User: The target is a PTS EIIA type-2 domain-containing protein from Sneathia.

Target sequence: MDKLSSYLSLDLIKLHLNANTKEEMLKEMALLVKDKVTNFDKFYEALLDRESAGSTAMENGLCIPHTRNSYVKEFCIAVGTKEEGIDCSSIDGKKSTVFFLIISNDKTKLEHLDALVKISRVVNDEIATMVLSSTKSKEGFIELIKKLELR

Starting minibinder sequence: MTDRELVQQFHDGIVRLAARPEEFSPAARRLIRRLELFAKDYLGDGGDIDALIRGLAELIDRSPDVPPEVAQLHRDLKEAFAQ

Reply: All structures and binding outcomes here are predictions from modeled complexes, not measurements.

User: The first trial is L37H, in binder helix 2, where the leucine rests against target M58 and H66. Does it give the target a stronger partner?

Reply: No, a weaker one is predicted. The variant has no reliable bound pose, but a polar ring probably suits the surface around M58 less than a hydrophobic side chain does. The starting design remains the parent, the best so far.

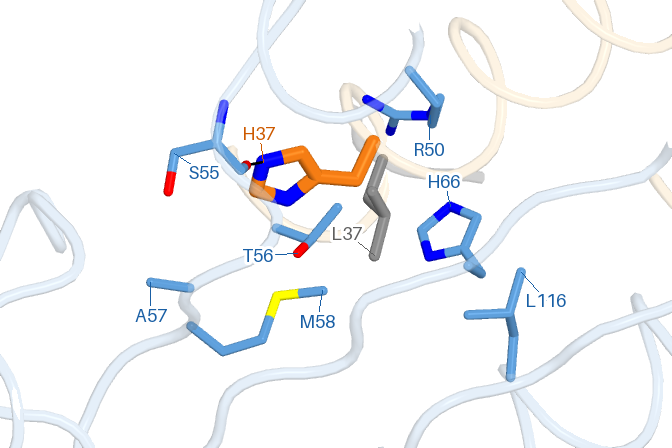
L37H near target T56, M58, H66 and L116, with the old side chain gray, the new one orange and target residues blue. Only one of the repeated predictions is pictured each time, with dashes for its possible hydrogen bonds; only those that persist from model to model count as bonds in the text.

User: Binder G44, also in helix 2, has no consistent target contact. Does G44Y weaken the interaction?

Reply: No, the predicted interaction tightens greatly. Tyrosine lies against target R50 and A53, and binder R33 gains a hydrogen bond to the backbone of target A57. The ring probably covers helical surface that glycine leaves bare. G44Y joins the parent.

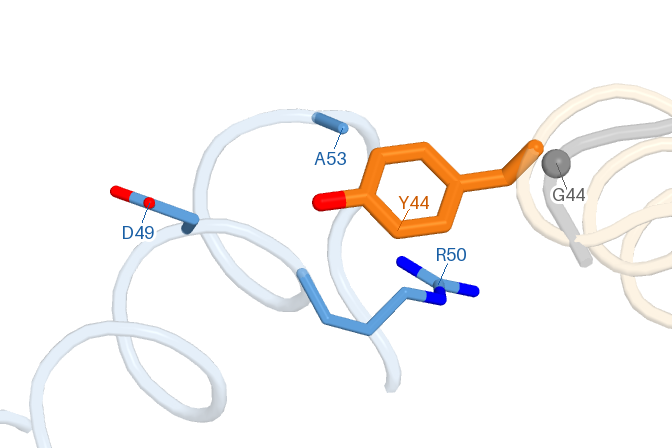
G44Y with target D49, R50 and A53.

User: Binder G47 sits in a loop and grazes target R68. What does G47Y do to the strength of the complex?

Reply: It weakens it sharply in the prediction. Tyrosine only brushes target R68 and K109, so it may cost the loop some freedom while burying little in return.

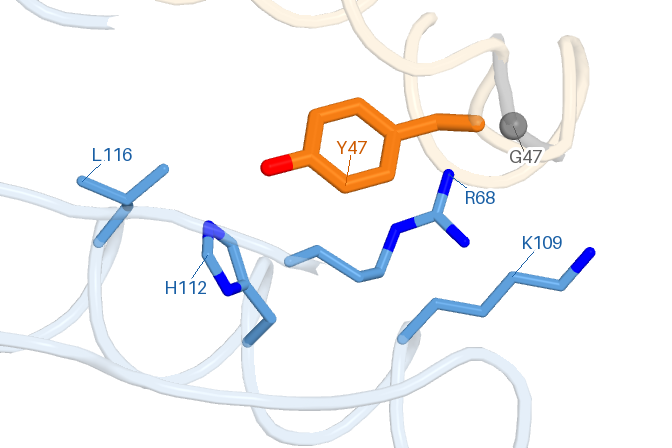
G47Y with target R68, K109 and H112.

User: Binder G55, in helix 3, just reaches target V117. What happens to binding in the G55Y variant?

Reply: It is predicted to fall steeply. Tyrosine contacts target L113 and V117 and hydrogen-bonds to D114, but binder D41 loses its salt bridge to target R50, and binder E58 leaves V117. The bulk may wedge the helices apart.

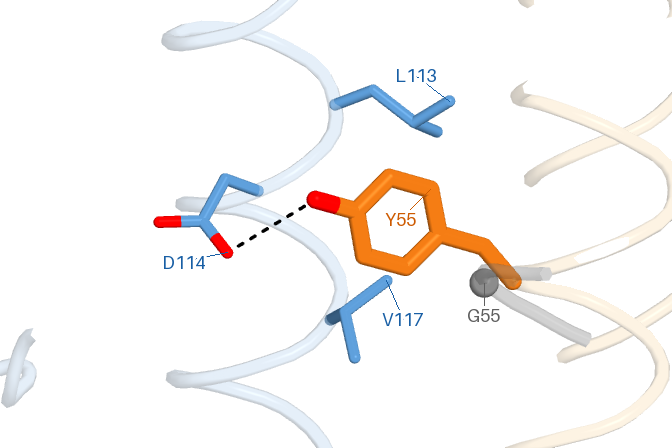
G55Y with target L113, D114 and V117.

User: Tighter or looser binding after G55L, at that same glycine beside target V117?

Reply: Much looser, as modeled. Leucine meets target L113 and V117, while binder F38 loses L113 and binder E58 loses V117. A purely hydrophobic side chain also seems to displace its neighbors, which points to lack of room.

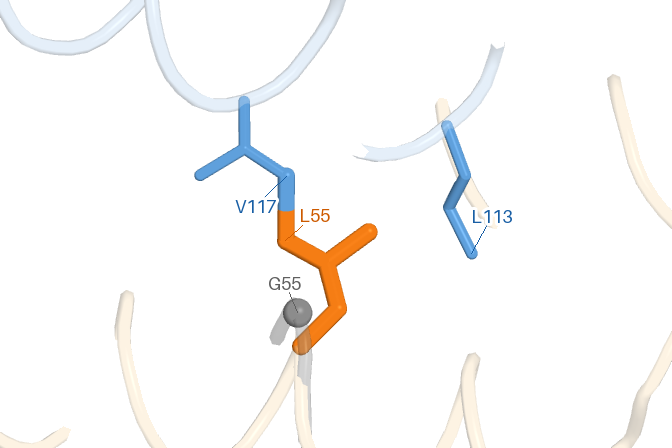
G55L with target L113 and V117.

User: Back at binder G47, lightly touching target R68, does G47N make a stronger partner than the parent?

Reply: No, an equivalent one is predicted. Asparagine rests on target K109 and hydrogen-bonds to its backbone. The loop apparently accepts this smaller residue more easily than tyrosine, though the bond may merely replace one to water. The parent keeps glycine.

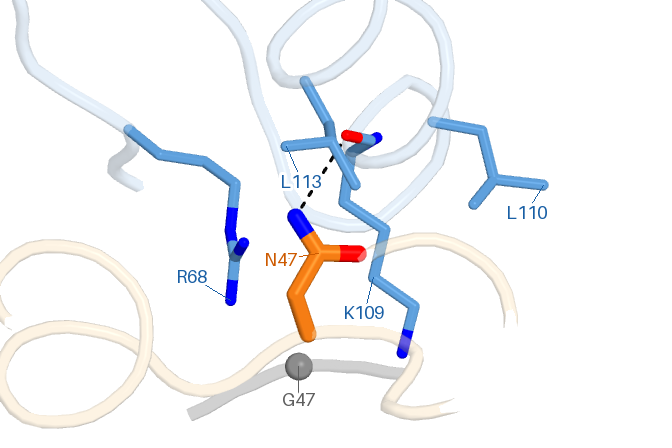
G47N with target R68, K109 and L110.

User: Binder D45, in helix 2, lies against target R68 and makes a backbone hydrogen bond to it. Does D45N weaken the interaction?

Reply: Yes, it weakens the predicted interaction greatly. Both R68 contacts persist. Binder L37 gains packing with target T56 and H66, while binder D41 gains target L116 but loses its R50 salt bridge. Removing a negative charge near the target's arginines is a plausible cause.

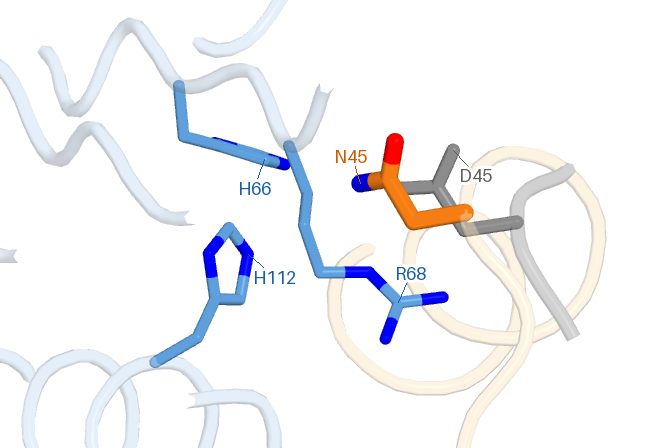
D45N with target H66, R68 and H112.

User: Binder Y44 covers target R50 and A53. What does Y44E do to the strength of the complex?

Reply: It weakens the modeled complex substantially. Glutamate reaches the same residues but forms no salt bridge with R50, and binder D41 loses its own. The position seems to reward a broad aromatic surface over a complementary charge.

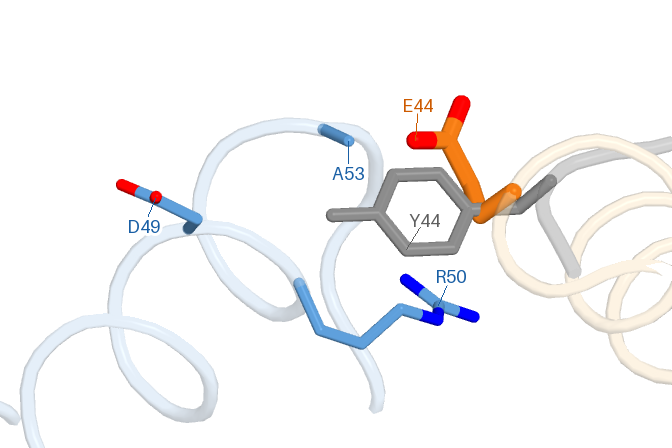
Y44E with target D49, R50 and A53.

User: Binder R33, in helix 2, hydrogen-bonds to the backbone of target S55 and A57 and lies along M58 and E59. What happens to binding with R33A?

Reply: It is expected to go down. Alanine only skims target M58, E59 and I91. It probably suffers from lacking both the reach and the hydrogen-bond donors to hold this target loop.

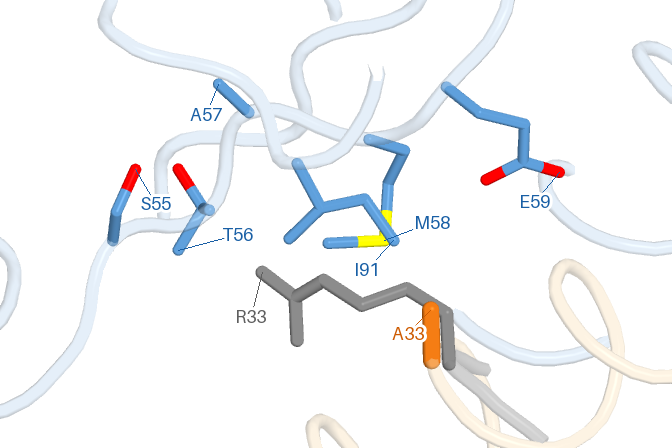
R33A with target S55, A57, M58 and E59.

User: Binder R30, in helix 2, hydrogen-bonds to the backbone of target N124. Tighter or looser after R30V?

Reply: Tighter, by prediction. Valine makes only glancing contact with target E59, N60 and N124, while binder L59 gains packing against target S120. Removing a long, flexible side chain may let the binder settle better, though the local contacts do not explain the gain. R30V is carried forward alongside G44Y.

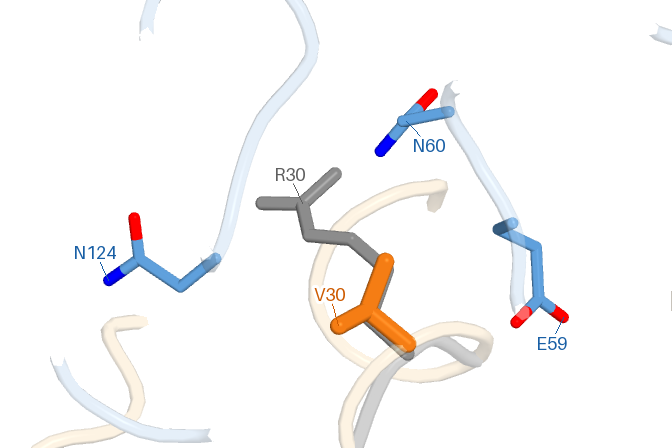
R30V with target E59, N60 and N124.

User: Binder D41, in helix 2, forms a salt bridge with target R50, hydrogen-bonds to H66 and H112, and leans on H66. Does D41L give the target a stronger partner?

Reply: No, a far weaker one is predicted, with no dependable bound arrangement. Leucine can neither pair with a charge nor accept side-chain hydrogen bonds, so it likely leaves this polar cluster unsatisfied.

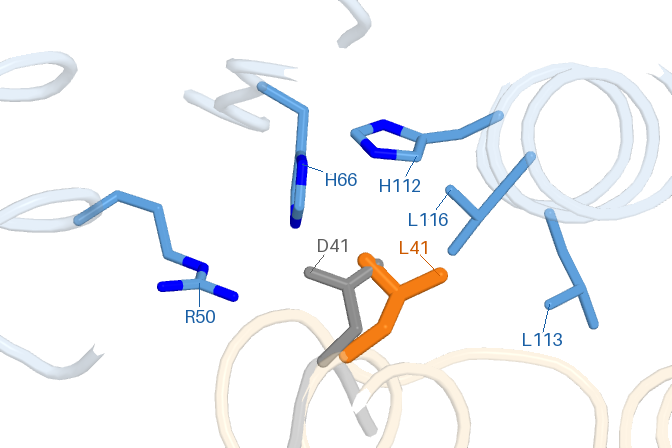
D41L with target R50, H66 and H112.

User: Binder F38, in helix 2, sits against target L113, L116 and V117. Does F38V weaken the interaction?

Reply: No, the modeled interaction tightens. Valine keeps L116 and V117, and binder L37 gains target T56 and L116, so the smaller side chain may let the helix seat more snugly. There are apparent costs: binder R33 loses its bond to target A57, binder D41 loses its R50 salt bridge and H66 hydrogen bond, and binder E58 nears the like-charged target D114. Losing that salt bridge is therefore unlikely to explain the earlier setbacks by itself. F38V joins the parent.

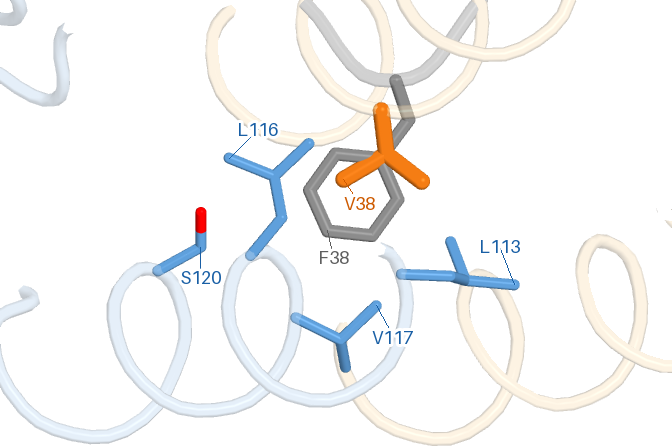
F38V with target L113, L116 and V117.

User: In this parent, binder G55 still grazes target V117. What does G55F do to the strength of the complex?

Reply: It weakens it severely in the prediction. The ring contacts target L113, D114 and V117, but binder E58 loses its packing against target R121. As with tyrosine and leucine, crowding is the likely reason.

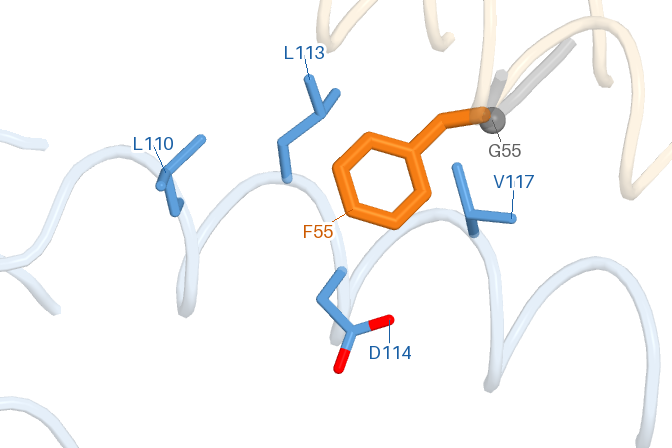
G55F with target L113, D114 and V117.

User: Binder A71, in helix 4, has no lasting target contact. What happens to binding with A71R?

Reply: It is predicted to stay put. Arginine finds no stable partner either, presumably because it is too far from the interface. Binder L37 loses contact with target T56 at no evident cost. The parent is unchanged.

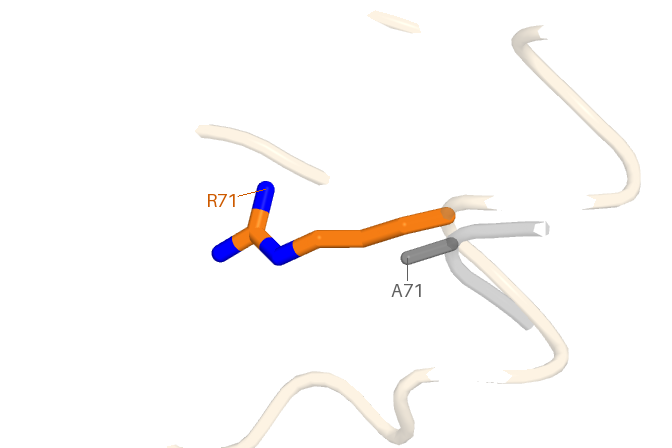
A71R, with no target residue close enough to be drawn.

User: Binder D48, in a loop, brushes target L110. Tighter or looser after D48E?

Reply: Neither, really, as computed. The longer glutamate lies against target K109 and forms a salt bridge with it, but water may compete too well for that pairing to add much. The substitution is not kept.

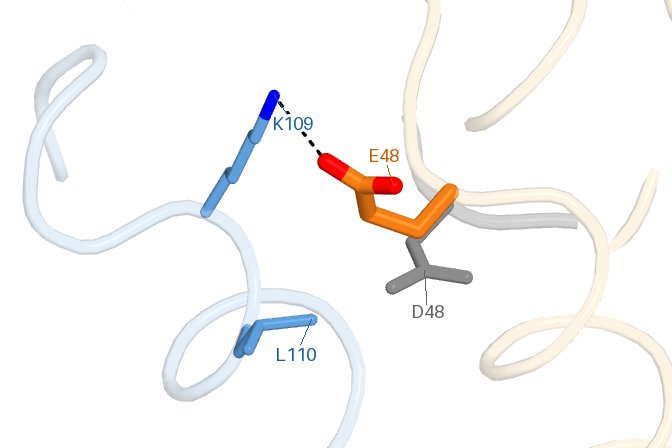
D48E with target K109 and L110.

User: Binder R62, in helix 3, touches the like-charged target R121 and hydrogen-bonds to the backbone of R151. Does R62S make a stronger partner?

Reply: No, the prediction is an equivalent one. Serine still touches R121, and relief from repulsion may offset the lost hydrogen bond. The parent keeps arginine.

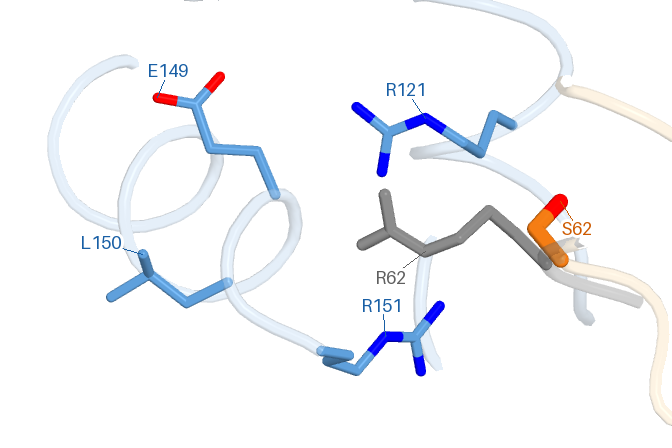
R62S with target R121, E149 and R151.

User: Which design is best overall?

Reply: It is R30V+F38V+G44Y, predicted to bind far better than the starting design.

Final sequence: MTDRELVQQFHDGIVRLAARPEEFSPAARVLIRRLELVAKDYLYDGGDIDALIRGLAELIDRSPDVPPEVAQLHRDLKEAFAQ

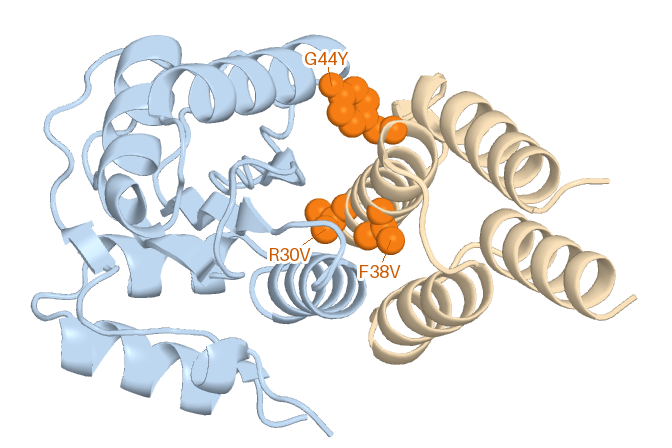
The final complex, with the target pale blue, the binder pale orange and the side chains changed by R30V+F38V+G44Y as orange spheres.

User: What does this target want from a binder?

Reply: The predictions favor an interface carried by binder helix 2. Its nonpolar contacts come from leucine at 37 against target M58 and L116, a compact valine at 38 against L116 and V117, and tyrosine at 44 over R50 and A53. Valine is preferred to arginine at 30, beside target N124.

For polar contacts, they favor aspartate at binder 41 facing target H112, aspartate at 45 near target R68, and arginine at 33 along target E59. Binder R34 bonds to the backbone of target S120 and V123, and binder E58 and L59 add support around target V117 and R121, although no trial varies those positions.

The predictions argue against removing the charge at binder 41 or 45, shortening 33 to alanine, or placing histidine at 37, glutamate at 44 or tyrosine at 47. They also favor keeping glycine at 55, where every bulky replacement tried makes new contacts yet lowers predicted binding sharply.